The starting design was an antibody Fv set against a C1 family peptidase from Actinomycetes, or possibly one domain of that enzyme.

Target sequence: MKHDGVEDPLEEALAQLRPVILVVEVTDQFHWPNGDGIVAVPDVRATVGGYHAVTCVGAANHPVHGRLLLIKNSWGTEWGLGGYCWLPVDYLEGFAVQAAIIDVVSES

Starting design: VH: EVQLQQSGPELVKPGASVKMSCKASGYTSKYDFAHWVKQKPGQGLEWIGYIVPGLDVAKYNEKFKGKATLTSDKSSSTAYMELSSLTSEDSAVYYCARGFGMEYWGQGTLVTVSA VL: DIVMTQSPATLSVTPGDRVSLSCRASQSVSDSLHWYRQKSHESPRLLIKYASHSSSGIPSRFSGSGSGSDFTLSINSVEPEDVGVYYCQNSNYIPYTFGSGTKLEIK

The two are predicted to dock like this:
């Protein structure tokens, strides 16, 4: 049985080396990734920051935070890890699930 | 098992530069971090910075900007640190550590700066 | 920079004692706090990651607790091999910072 917490279409696209466009709610935590580039999952929505499109270009397993998505952002190289961040799948479930657009490339 | 092998000790004169290496074996993570940590004799630990070879991104402790330069060679799983304009304050053991955190540590490279 | 304050500076104990080592951050580091032990003439070794998660191969007598700015490393029955200096370390903010250490000694 496969593990929970990861959307199957997203993982299939990444396994095929296809970037996926995600629409996420912008939170304070998204503005300020922590020192290792990980975006914290907010406990509650503090301020509505609107929605922003980003590109998911990879994934990795973190020993504590679980499945992380490698996100390439458009806010310059001073943001995050040189313009990238690690976005937990839990962030998608809480702050992108209802507004996220997952663009799975159909041509192969 | 992950193992980190650092380059051997260095005895250098003030004003010189030194470049040390940290080679990982048994390690395959594409987006791993390579950290560098300084420890002067009998003293605590000071984080210098990290490099993420898969993203070609480095972050530094401001205290070491201009002193340390971090590079990597992905094909050989080797991270490098160069220290420039050495002074006696740079005499220390320098550790490399790998992982998202600092899960795996090398044996350290002793740098002695002597006139 | 986040200042990590460890106490006590030195802890002298008898094997079998239950001990607690304290680490306080100058501002919240969430759960991004890690504990290391460094034995004499050895590299540091990660004991506890993210406040409470044991690193691979670490004996069960080591445990961590806390979040935010106050953290504790507990050793529920000290063994002679536990002699060394224990460091806490912040990874929530750049620069990563270590505490000044707690030296654990056997009486």
């Amino acid at each position: 049985m496969k593990h929970d917490g990861v959307e199957d279409p997203l993982e299939e696209a990444l396994a095929q080396l296809r970037p996926v466009i995600l629409v996420v709610e912008v939170t304070d935590q998204f503005h300020w990734p922590n020192g290792d580039g990980i975006v914290a999952v907010p406990d509650v929505r503090a301020t509505v920051g609107g929605y922003h499109a980003v590109t998911c270009v990879g994934a990795a397993n973190h020993p504590v935070h679980g499945r992380l998505l490698l996100i390439k952002n458009s806010w310059g190289t001073e943001w995050g890890l040189g313009g990238y961040c690690w976005l937990p799948v839990d962030y998608l479930e809480g702050f992108a699930v209802q507004a996220a657009i997952i663009d799975v490339v159909s041509e192969s | 098992e992950v193992q980190l092998q650092q380059s051997g000790p260095e005895l250098v004169k003030p004003g010189a530069s030194v470049k040390m290496s940290c080679k990982a074996s048994g390690y395959t993570s594409k987006y791993d971090f390579a950290h560098w940590v300084k420890q002067k004799p009998g003293q605590g630990l000071e984080w210098i910075g990290y490099i993420v070879p898969g993203l070609d991104v480095a972050k530094y402790n401001e205290k070491f900007k201009g002193k340390a330069t971090l590079t990597s060679d992905k094909s050989s799983s080797t991270a490098y640190m160069e220290l420039s304009s050495l002074t006696s304050e740079d005499s220390a053991v320098y550790y490399c550590a790998r992982g998202f955190g600092m899960e795996y540590w090398g044996q350290g490279t002793l740098v002695t700066v002597s006139a | 920079d986040i200042v990590m304050t460890q106490s006590p500076a030195t802890l002298s104990v008898t094997p079998g004692d239950r001990v607690s080592l304290s680490c306080r951050a100058s501002q919240s580091v969430s759960d991004s706090l890690h504990w290391y032990r460094q034995k004499s003439h050895e590299s540091p070794r990660l004991l506890i990651k993210y406040a409470s998660h044991s690193s691979s191969g670490i004996p069960s007598r080591f445990s961590g607790s806390g979040s935010g700015s106050d953290f504790t490393l507990s050793i529920n029955s000290v063994e002679p091999e536990d002699v060394g200096v224990y460091y806490c370390q912040n990874s929530n903010y750049i620069p990563y910072t270590f505490g000044s250490g707690t030296k654990l000694e056997i009486k």

Binder residues carry H: for the heavy chain or L: for the light chain, target residues have no prefix, and numbering runs sequentially along each chain. Every structure and binding outcome here was predicted by computer, not measured.

The heavy chain covered a largely hydrophobic surface. H:Y31 lay on L70 and W86, H:F100 on H62, L68 and W86, and H:L55 on L70, L81 and Y84. Both chains met the target loop containing G35 and D36, with H:F33 against D36 and CDR-L3 against G35. CDR-L2 reached the stretch from H62 to V64.

Trial 1 combined H:Y31K and L:Y50F and gave a large predicted loss. The model could no longer place the binder with confidence, so the new contacts are unknown. Lysine put a charge where a ring had covered L70 and W86, while phenylalanine lacked the hydroxyl that L:Y50 had used to hydrogen-bond with D36 and H62. Either mutation could have been responsible.

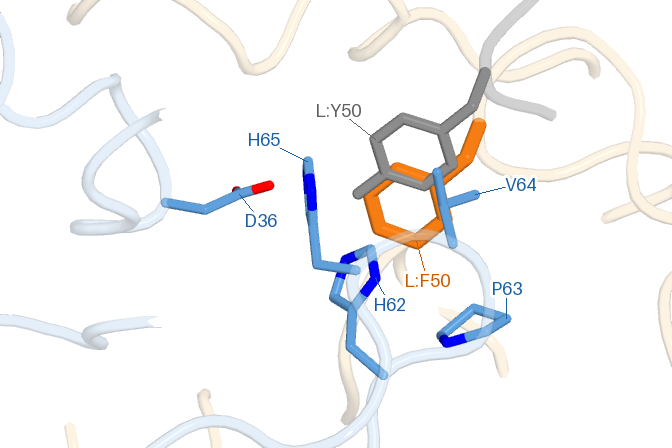
L:Y50F beside D36, H62, P63, V64 and H65, with the old side chain gray, the new one orange and target residues blue. Only one of the repeated predictions is pictured each time, with dashes for its possible hydrogen bonds; the description keeps to bonds found in a majority of the models.

Trial 2, H:Y50D with L:Y96M, also ended in a predicted loss. H:Y50 had bonded to the G35 backbone and rested on L81, whereas the short aspartate made no lasting contact. Methionine only grazed the loop where L:Y96 had pressed on G35, and H:K59 exchanged its bond to the G80 backbone for contact with L81. Removing both rings probably left the loop poorly supported.

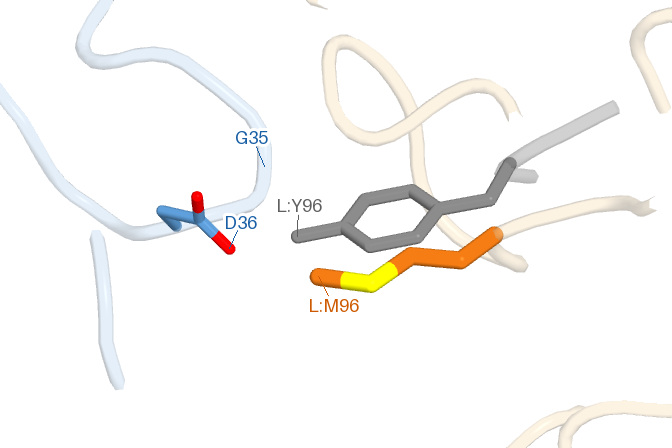
L:Y96M with G35 and D36.

In trial 3, H:F100L alone produced a predicted loss. The phenylalanine in CDR-H3 had fitted against H62, L68 and W86, but leucine merely brushed A60, N61, H62 and W86. Since both side chains are hydrophobic, the site seemed to need the reach and flat face of a ring as well.

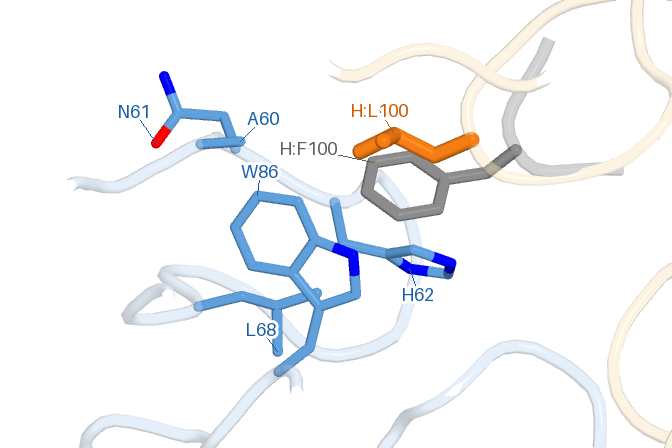
H:F100L among A60, N61, H62, L68 and W86.

Trial 4 paired L:N92Q with L:I94V in CDR-L3, for a predicted gain. Glutamine kept the backbone-to-backbone hydrogen bond with G35, which needs no particular side chain, and valine sat against G35 as isoleucine had. These contacts do not explain the improvement, and neither mutation can be credited alone. Both were carried forward in the best design so far.

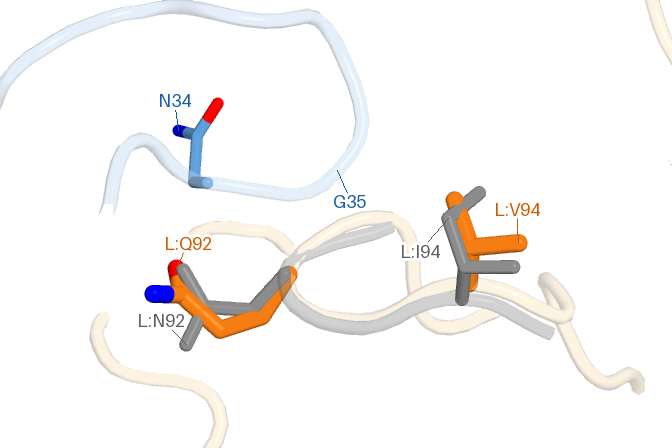
L:N92Q and L:I94V near N34 and G35.

A further predicted gain came in trial 5, from H:F33Y in CDR-H1. Phenylalanine had touched D36 and L81. Tyrosine gave up L81 but stayed against D36 and formed hydrogen bonds with the D36 backbone and with W86. Its hydroxyl, able both to donate and to accept, probably satisfied polar groups that the bare ring could not. Nearby, H:Y50 gained contact with D36 and L:Q92 bonded to N34. The mutation was kept.

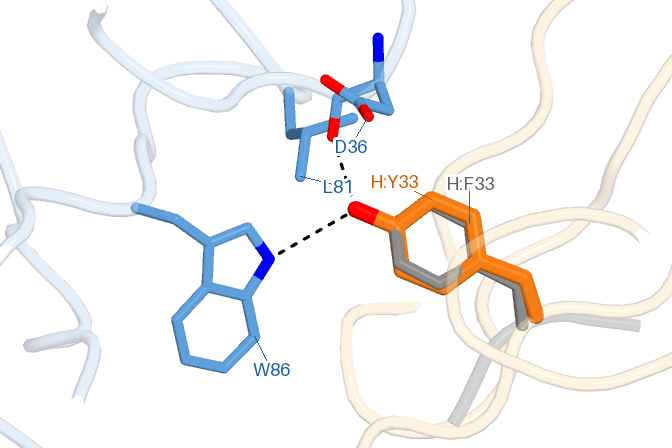
H:F33Y with D36, L81 and W86.

Trial 6 made H:D56G in CDR-H2, and predicted binding was essentially unchanged. Neither residue held a steady contact with the target, which probably explains why losing the charge mattered so little. The best design so far retained aspartate.

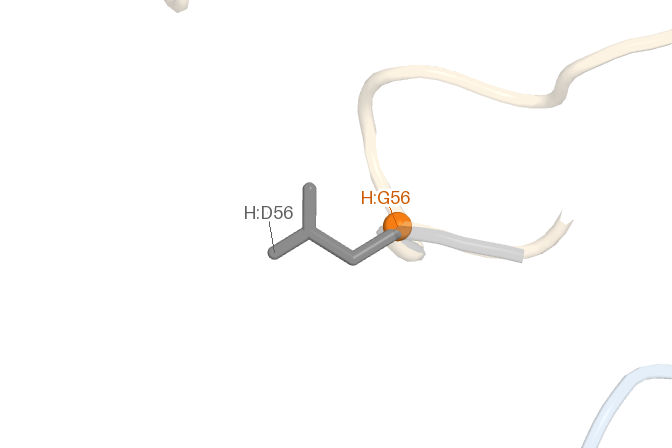
H:D56G, with no target residue close enough to be drawn.

With H:Y50R and L:Y96L, trial 7 suffered a large predicted loss. Arginine preserved the bond to the G35 backbone and the contact with D36, but left L81. Leucine scarcely reached G35 and could not replace the bond L:Y96 by then made to the D36 backbone. H:L55 also came off L81, and the bonds to G80 and N34 disappeared. New bonds from L:S91 to D36 evidently did not compensate.

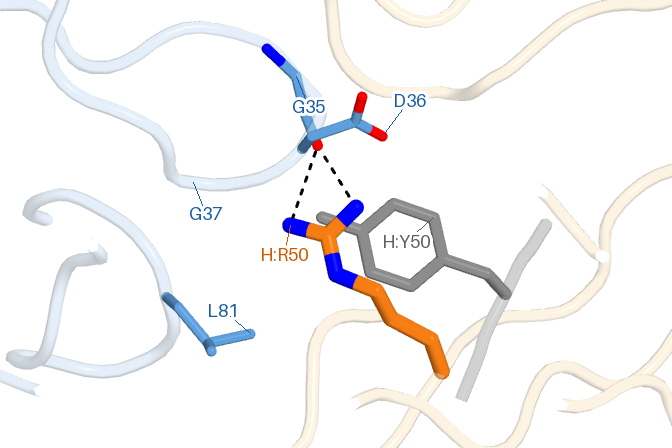
H:Y50R beside G35, D36, G37 and L81.

Trial 8 tried H:Y50I with L:S91N, and the predicted loss was again large. Isoleucine still touched L81 but lost the tyrosine's hold on G35 and D36. Asparagine kept the backbone bond that L:S91 made to G35 and added packing there. Although other contacts formed around the loop, H:L55 slipped off L70 and L81, and H:V57 off L81. The binder may have shifted at the expense of its hydrophobic footing.

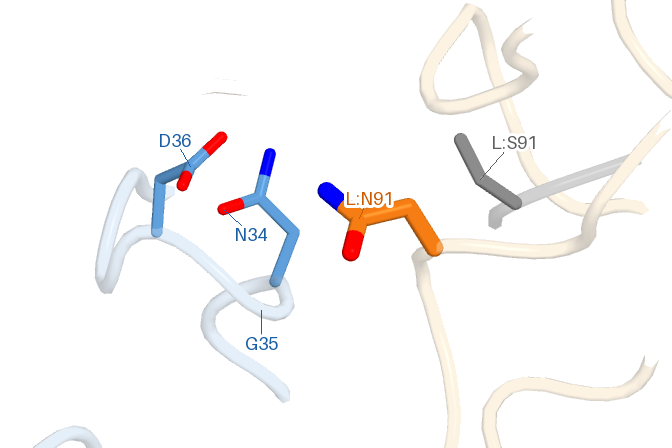
L:S91N next to N34, G35 and D36.

In trial 9, H:L55Y and L:Y50L together brought a large predicted loss. The bulkier H:Y55 remained on L70 and Y84 but no longer met L81. In the light chain, leucine kept V64 and H65 while losing all contact with H62 and the hydrogen bond to D36. Fresh bonds from L:Y96 to the loop did not offset this, and the damage could have arisen at either site.

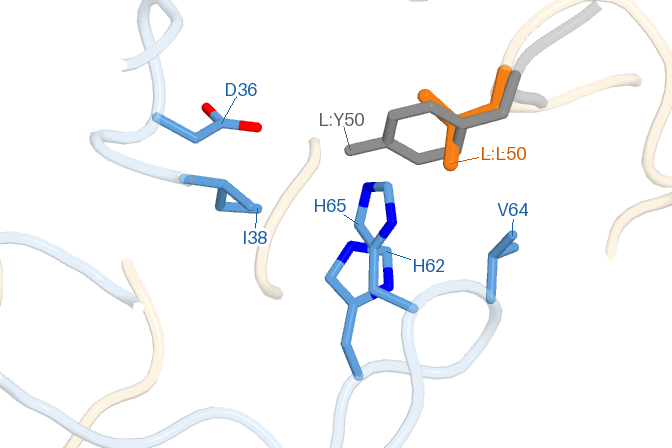
L:Y50L with D36, I38, H62, V64 and H65.

Trial 10 introduced H:Y31V and H:Y33R, at a large predicted loss. No reliable binding arrangement emerged, so only the former contacts can be read. Both tyrosines had engaged W86, H:Y31 by packing and H:Y33 by a hydrogen bond. Valine was perhaps too short to cover L70 and W86, and arginine may have fitted poorly despite the acidic D36 nearby.

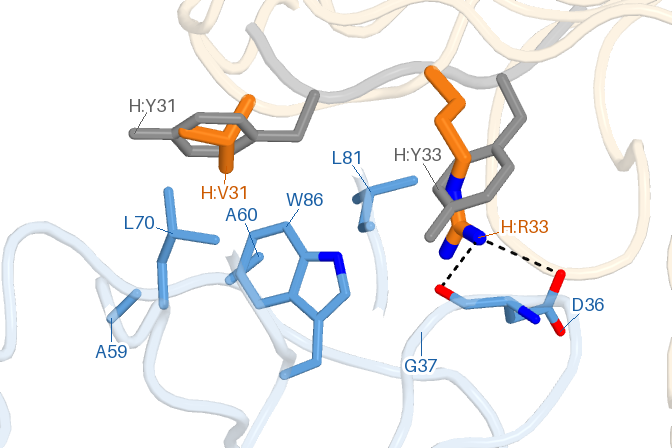
H:Y31V and H:Y33R near D36, G37, A59, A60, L70, L81 and W86.

A large predicted loss followed H:F100Q and L:H53Q in trial 11. L:Q53 lay on V64 just as histidine had. H:Q100, however, abandoned A60, L68 and W86 and touched only H62 and P63, while L:Q92 lost its bond to N34. A polar amide is a poor match for a hydrophobic hollow, which makes H:F100Q the likelier cause, though it was not tested alone.

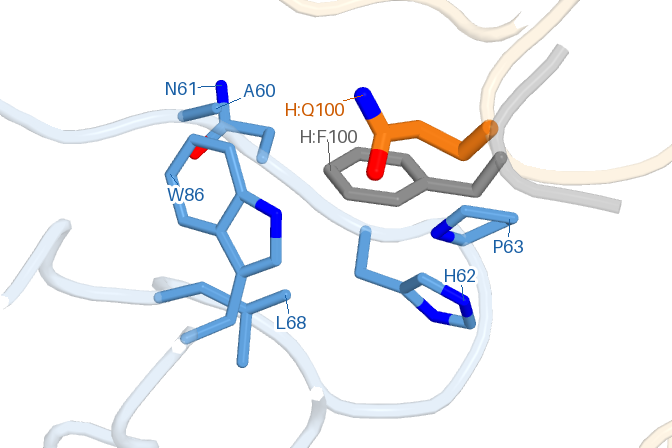
H:F100Q among A60, N61, H62, P63, L68 and W86.

Trial 12, H:F100E with L:Y96T, likewise showed a large predicted loss. Glutamate withdrew to H62 and P63 as glutamine had, consistent with the cost of burying a charge beside L68 and W86. The small threonine lost steady contact with the target, and the bonds from L:Y50 to D36 and L:Q92 to N34 also went.

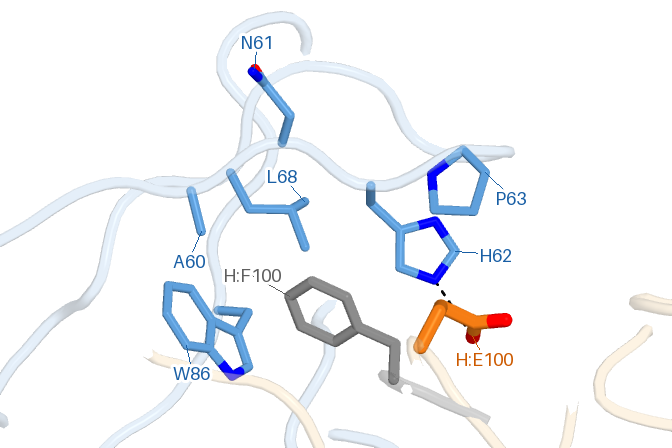
H:F100E among A60, N61, H62, P63, L68 and W86.

H:L55I, in trial 13, made no appreciable difference to predicted binding. Isoleucine held L81 and Y84 but let go of L70, suggesting that this CDR-H2 position could tolerate a reshaped aliphatic side chain of the same size. Leucine stayed in the best design so far.

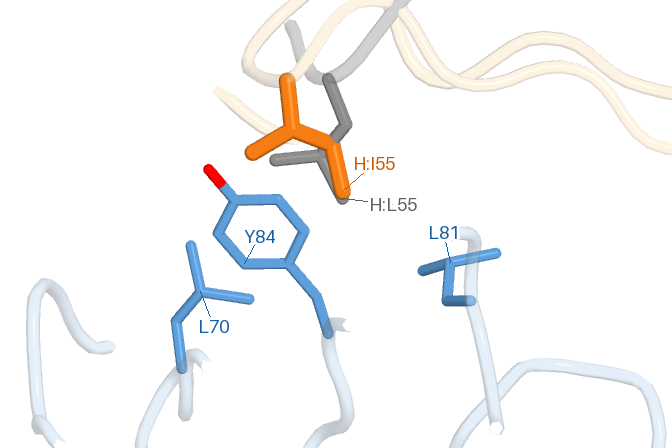
H:L55I against L70, L81 and Y84.

Trial 14 joined the reversal H:Y33F to L:Y96K and resulted in a predicted loss. Phenylalanine returned to L81 but could not hydrogen-bond to the D36 backbone or W86. Lysine traded the tyrosine's G35 packing and backbone bond for a salt bridge with D36, and both H:Y50 and L:Y50 lost their hold on that aspartate. The result agreed with trial 5, and whatever the salt bridge contributed was not enough.

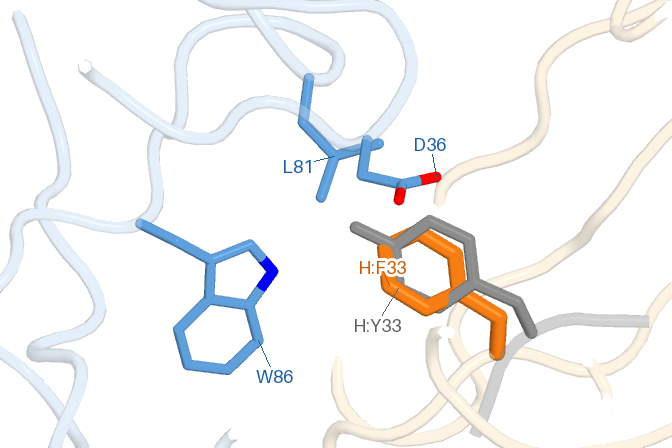
H:Y33F with D36, L81 and W86.

Trial 15 combined L:S32N and L:Y96F, yielding a predicted gain. Asparagine in CDR-L1 only skimmed N34, as serine had. L:F96 lost the tyrosine's bond to the D36 backbone but lay against both G35 and D36, and L:Y50 stopped bonding to D36. A closer fit of the ring may have outweighed the lost bonds, although L:S32N could also have contributed. Both mutations entered the best design so far.

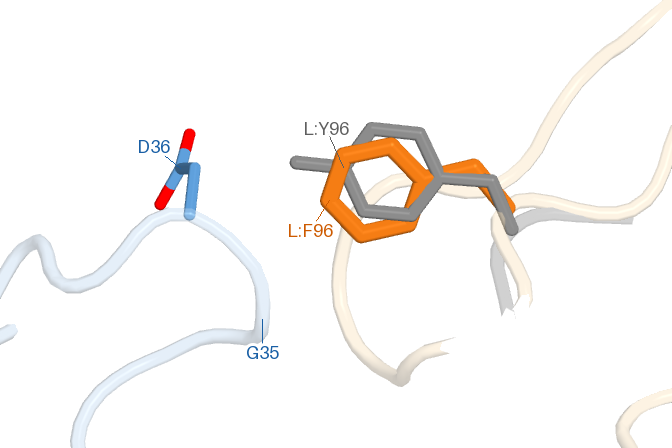
L:Y96F against G35 and D36.

Trial 16 made L:Y93R and left predicted binding about level. Tyrosine and arginine each made only glancing contact with G35, so this side chain probably contributed little. The mutation was not kept.

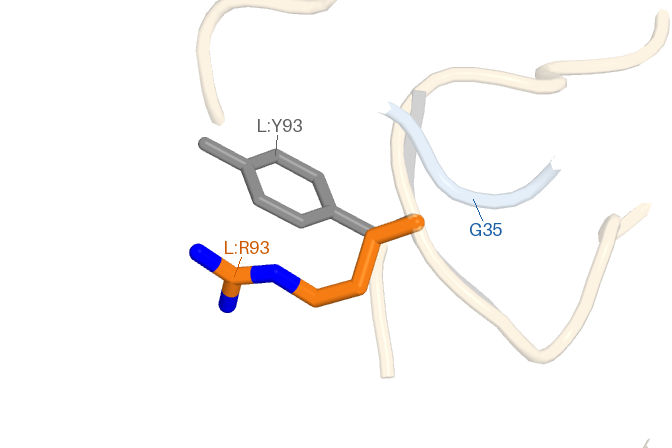
L:Y93R near G35.

The best design overall came from trial 15 and carried H:F33Y, L:S32N, L:N92Q, L:I94V and L:Y96F. It showed a large predicted gain over the start, with a confidently modelled interface.

Final design: VH: EVQLQQSGPELVKPGASVKMSCKASGYTSKYDYAHWVKQKPGQGLEWIGYIVPGLDVAKYNEKFKGKATLTSDKSSSTAYMELSSLTSEDSAVYYCARGFGMEYWGQGTLVTVSA VL: DIVMTQSPATLSVTPGDRVSLSCRASQSVSDNLHWYRQKSHESPRLLIKYASHSSSGIPSRFSGSGSGSDFTLSINSVEPEDVGVYYCQNSQYVPFTFGSGTKLEIK

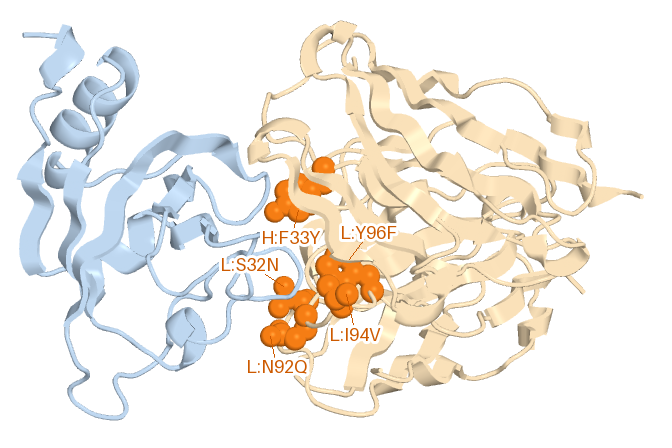
The final complex, with the target pale blue, the binder pale orange and the side chains that differ from the start shown as orange spheres.

For this target, the predictions favored aromatic rings on the hydrophobic surface around W86 and close support for the loop from N34 to D36. The clearest preferences, each shown by a single mutation, were phenylalanine over leucine at H:100 and tyrosine over phenylalanine at H:33, where the hydroxyl reached the D36 backbone and W86.

Paired mutations pointed, less certainly, to keeping H:Y31 over L70 and W86, H:Y50 between G35 and L81, and L:Y50 against H62. Leucine or isoleucine suited H:55, beside L81 and Y84. Along the loop, the best design used L:Q92, L:V94 and a phenylalanine ring at L:96, while H:56 and L:93 tolerated the changes tried.

The predictions argued against smaller or polar residues at H:100 and against exchanging the other contact rings for aliphatic or charged side chains. Even beside the acidic D36, no design that added lysine or arginine improved, so fitting the loop's shape and backbone appeared a better route than pairing with its charge.